Side-chain changes in a nanobody against a Cro/C1-type HTH protein

The target was a bacterial Cro/C1-type HTH DNA-binding domain-containing protein.

Target sequence: MLQLRIDEILDEQEHTKYWLFKRMEPMSYQNFNKIYNNETSSIKFDTLEKLKNALGVNYDDLFREIQN

Starting nanobody, numbered sequentially along its chain: EVQLVESGGGVVQPGGSLRLSCAASGFLIRIRRMHWYRQAAGIERELIASIMFGRDIDYVKSVKGRFTISRDNSENTMYLQMNSLRAEDTGLYYCAKRKRRAEILPGDTEEQRFYWGQGTLVTVSS

All structures and binding effects described here were computed, and none was measured.

We begin with His35Tyr, in the nanobody's CDR1, which was predicted to be strongly deleterious. The histidine had made a hydrogen bond to the target's Glu14, a loop residue, and with tyrosine the complex could not be modelled reliably. The longer side chain may have been unable to make that bond in the same space. The starting design was kept.

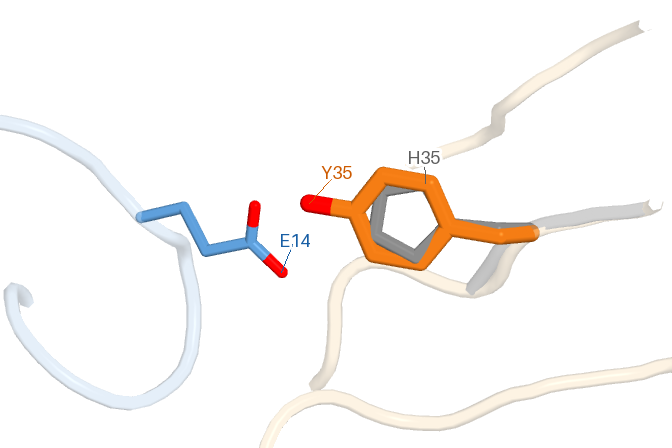
His35Tyr laid onto the earlier pose beside target Glu14, with the old side chain in gray, the new one in orange and the target in blue. Throughout, dashed lines are the polar contacts of just the one model drawn; only those that persist from model to model count as bonds in the text.

Arg33Glu, also in CDR1, was predicted to be strongly deleterious too. The arginine had rested against target Gln13 and Glu14 and formed hydrogen bonds to His15 and the Gln13 backbone, while its own backbone paired with that of Glu12. The variant had no dependable binding pose. Placing a negative charge beside these target glutamates plausibly made matters worse.

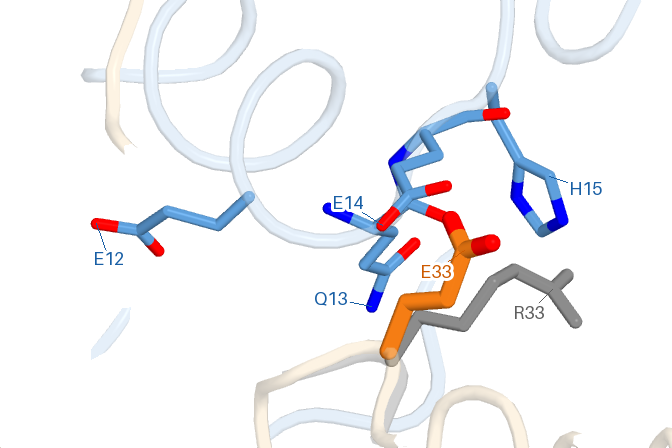
Arg33Glu laid onto the earlier pose, with target Glu12, Gln13, Glu14 and His15.

The next step, Arg33Ser, was likewise predicted to be highly deleterious, and it gave no trustworthy complex. Serine is uncharged, so repulsion alone could not account for this position's sensitivity. More likely, arginine's reach and positive charge were needed along the target's Glu12 to His15 stretch.

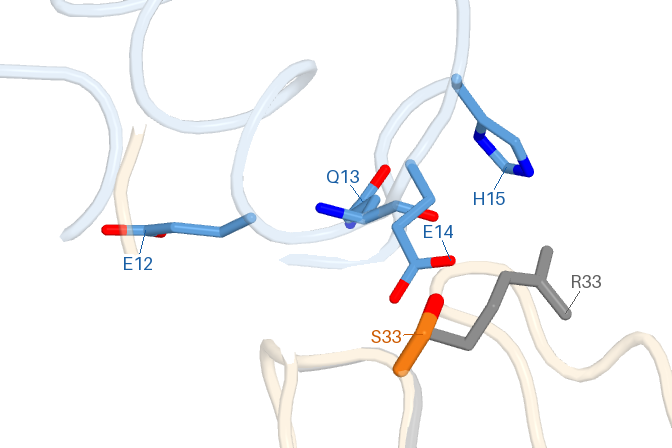
Arg33Ser superimposed on the earlier pose, with target Glu12, Gln13, Glu14 and His15.

In CDR2, Phe53Asn was predicted to be beneficial. The phenylalanine had packed against target Gly56, whereas asparagine only grazed Leu55 and Gly56. Nearby, the nanobody's Asp56 gained a hydrogen bond to target His15, so removing the ring may have let CDR2 settle differently. This variant became the best design so far.

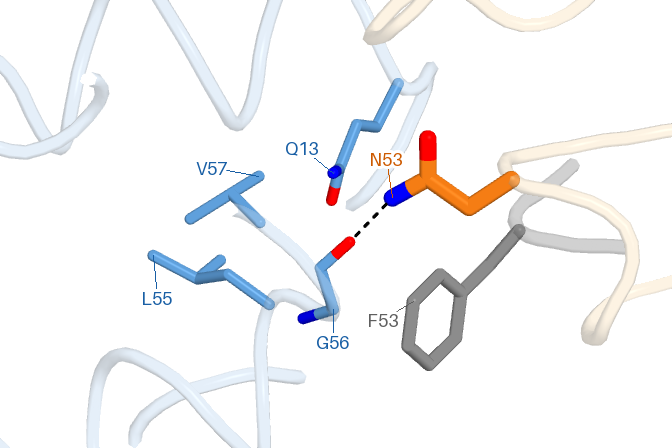
Phe53Asn with target Gln13, Leu55, Gly56 and Val57.

On that background, Arg33Asn was predicted to be strongly deleterious. Where arginine had engaged target Glu12 through His15, no reliable arrangement emerged. Asparagine can form hydrogen bonds, but its short, neutral side chain was apparently no substitute.

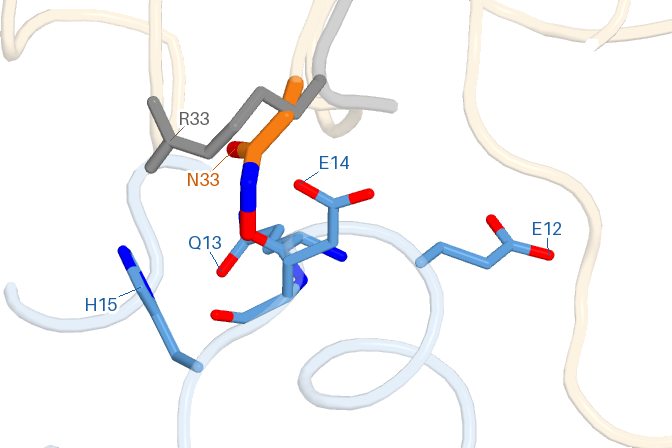
Arg33Asn with target Glu12, Gln13, Glu14 and His15.

Turning to CDR3, we come to Arg100Tyr, which was predicted to be deleterious and was dropped. The arginine had only brushed target Asp11, while tyrosine lay against both Glu8 and Asp11. More contact thus did not mean a better design, perhaps because a positive charge suited this acidic surface more than a ring did.

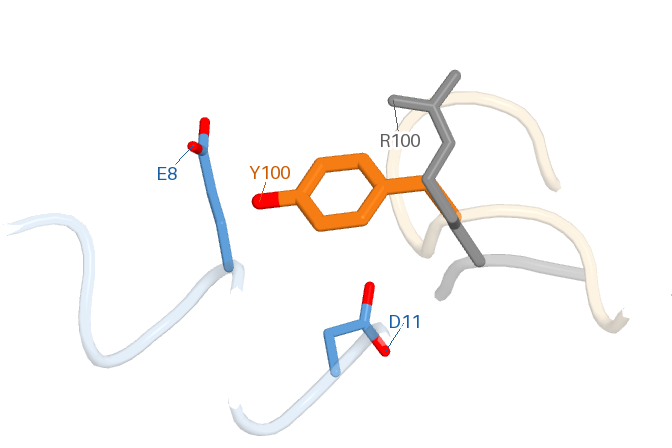
Arg100Tyr with target Glu8 and Asp11.

Arg98Tyr, in the same loop, was also predicted to be deleterious. Both side chains packed against target Glu14, so the contacts did not explain the difference. Lost attraction to the glutamate was one possibility, and the arginine stayed.

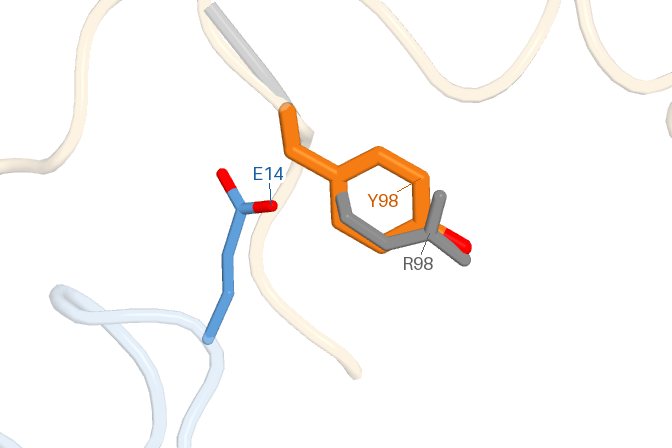
Arg98Tyr with target Glu14.

Back in CDR1, the prediction for His35Asn was strongly deleterious. The histidine that had bonded to target Glu14 was gone, and the nanobody could not be placed with confidence. With both a larger and a smaller polar residue faring badly, the bond seemed to depend on histidine's particular geometry.

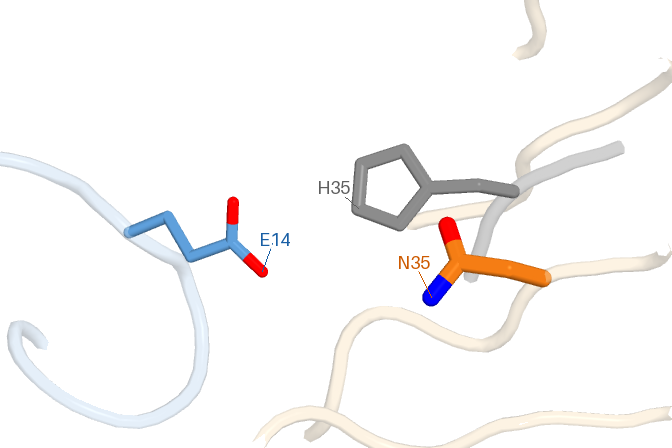
His35Asn with target Glu14.

Arg33Ser then came up again, now in the design carrying Phe53Asn, and was once more predicted to be highly deleterious. No credible pose replaced the arginine's network with target Glu12 through His15, suggesting that the CDR2 mutation had not eased the dependence on it.

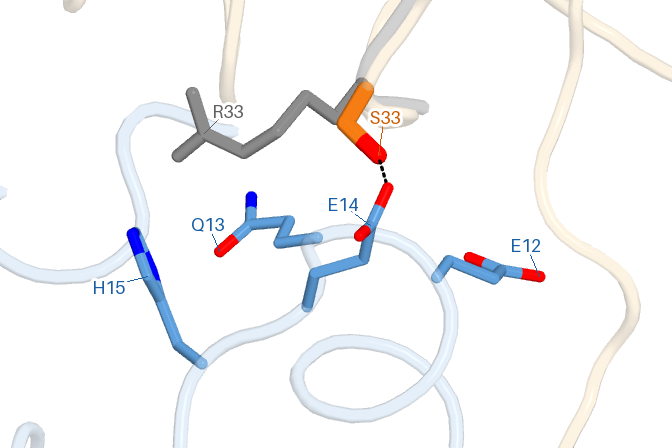
Arg33Ser with target Glu12, Gln13, Glu14 and His15.

Arg55Pro, in CDR2, was predicted to be neutral. The arginine had lightly touched the target's Asn53 and Gly56, and proline made no lasting contact, although the nanobody's own Asn53 now leaned on target Gly56. Little seemed to be at stake in this exchange, and the mutation was not carried forward.

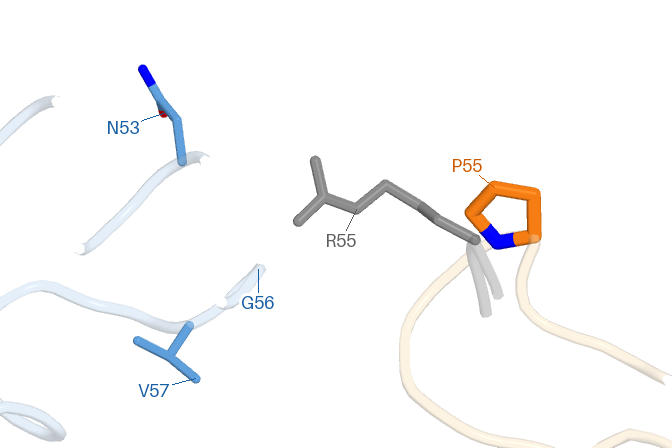
Arg55Pro with target Asn53, Gly56 and Val57.

Met52Val, also in CDR2, was predicted to be beneficial. Valine packed against target Gln13 as methionine had, and the new contacts appeared in CDR1. There the nanobody's Arg30 met target Asn58, while its Ile31 gained a backbone hydrogen bond to target Gln13 and packed against Asp61. The more compact side chain may have let the neighboring loop move closer. The best design so far now carried Met52Val/Phe53Asn.

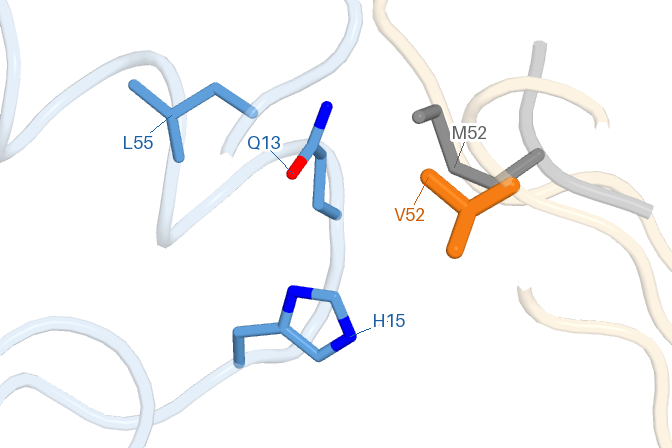
Met52Val with target Gln13, His15 and Leu55.

Next, Arg32Ser in CDR1 was predicted to be beneficial as well. The arginine had packed against target Glu12 and formed a salt bridge with it, but had also sat near the like charge of target Arg5. Serine held Glu12 through a hydrogen bond instead. Relief from repulsion plausibly outweighed losing both the salt bridge and the bond from the nanobody's Ile31 to target Gln13. The mutation was kept.

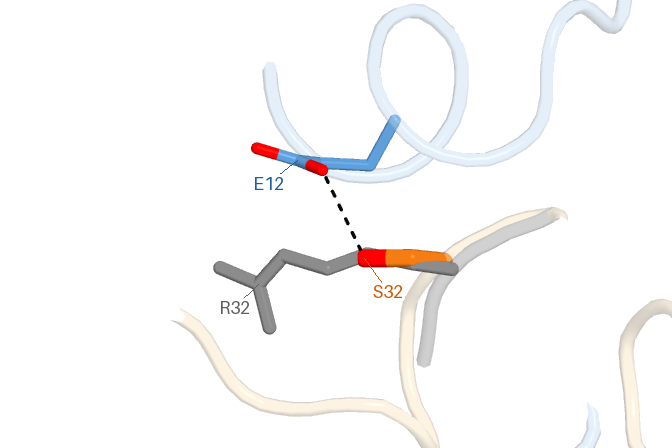
Arg32Ser with target Glu12.

Lys99Pro, in CDR3, was predicted to be deleterious and was set aside. Neither residue made a persistent contact with the target, and the nanobody's Arg33 even gained a salt bridge to target Glu14. The contacts left the result unexplained, though proline might have constrained the loop unfavorably.

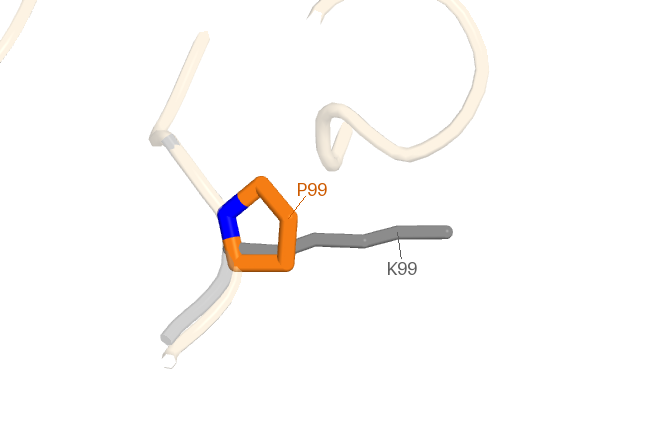
Lys99Pro, with no target residue close enough to be drawn.

For Arg30Gln, in CDR1, the predicted effect was deleterious. Arginine had lain against target Asn58 and formed a salt bridge with Asp61, on a helix. Glutamine offered only a hydrogen bond to Asp61, probably a poor trade for the charge pairing and packing, and arginine was retained.

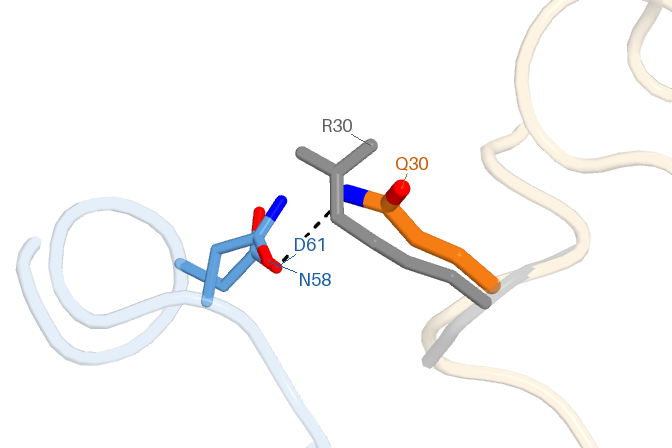
Arg30Gln with target Asn58 and Asp61.

Arg101Lys, in CDR3, was predicted to be neutral. Lysine preserved the packing and the backbone hydrogen bond with target Asp11, but lost the salt bridge. That bridge appeared dispensable, at least with a positive charge still nearby. The best design so far was unchanged.

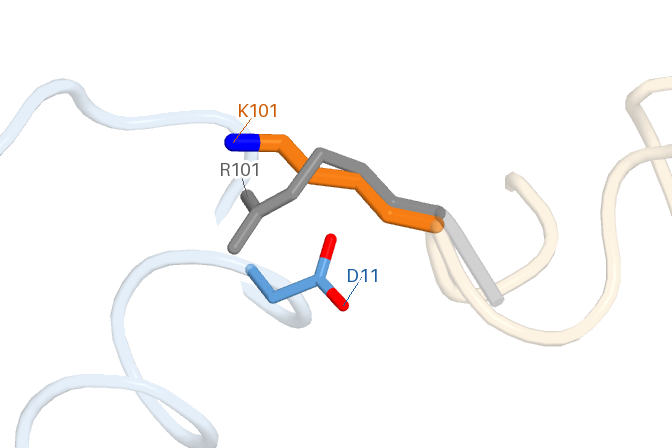
Arg101Lys with target Asp11.

One position over, Arg100Lys was also predicted to be neutral and was not adopted. By now the arginine packed against target Asp11 and Glu12 and formed a salt bridge with Glu12, whereas lysine only skimmed them. Taken with the earlier tyrosine variant, this suggested that charge mattered more here than close packing.

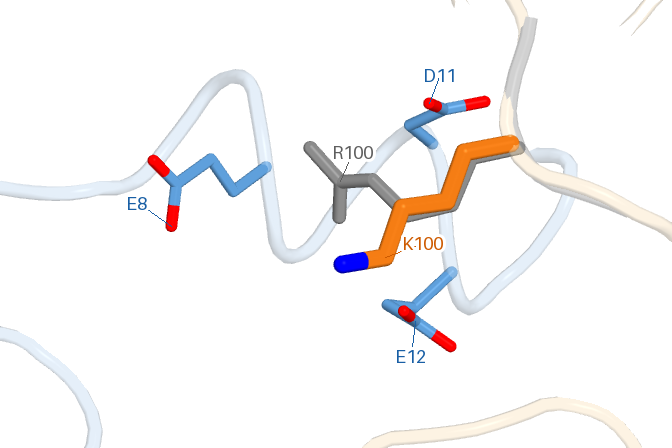
Arg100Lys with target Glu8, Asp11 and Glu12.

The best design of the series was therefore Arg32Ser/Met52Val/Phe53Asn. It ranked far above the start in predicted binding, and its interface was modelled with confidence.

Its sequence was: EVQLVESGGGVVQPGGSLRLSCAASGFLIRISRMHWYRQAAGIERELIASIVNGRDIDYVKSVKGRFTISRDNSENTMYLQMNSLRAEDTGLYYCAKRKRRAEILPGDTEEQRFYWGQGTLVTVSS

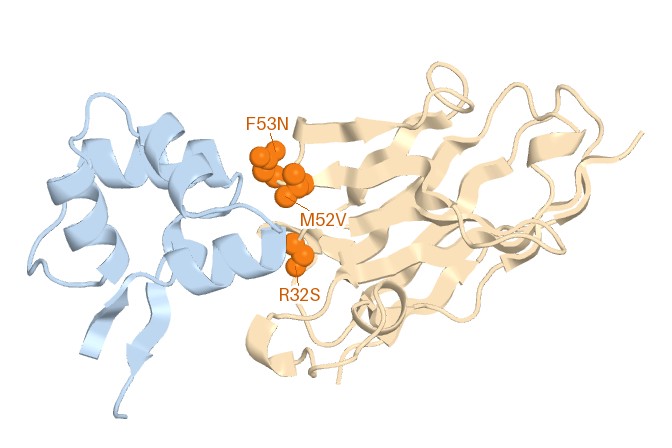
The whole final complex, with the target in pale blue, the nanobody in pale orange and the side chains that differ from the start as orange spheres.

So what did this target want from a binder? Above all, the predictions favored a close fit to its largely acidic stretch from Asp11 to His15, carried by the nanobody's Arg33 and His35, where every replacement tried was very costly. They also favored Arg30 opposite target Asp61, and a positively charged CDR3, with arginine at 98 and either arginine or lysine at 100 or 101.

Elsewhere on the nanobody the predictions favored smaller side chains: an uncharged serine at 32, where arginine had approached target Arg5, a compact valine at 52 against target Gln13, and a polar asparagine at 53. They argued against proline at 99, against trading the charges at 98 and 100 for tyrosine, and most strongly against disturbing Arg33 or His35.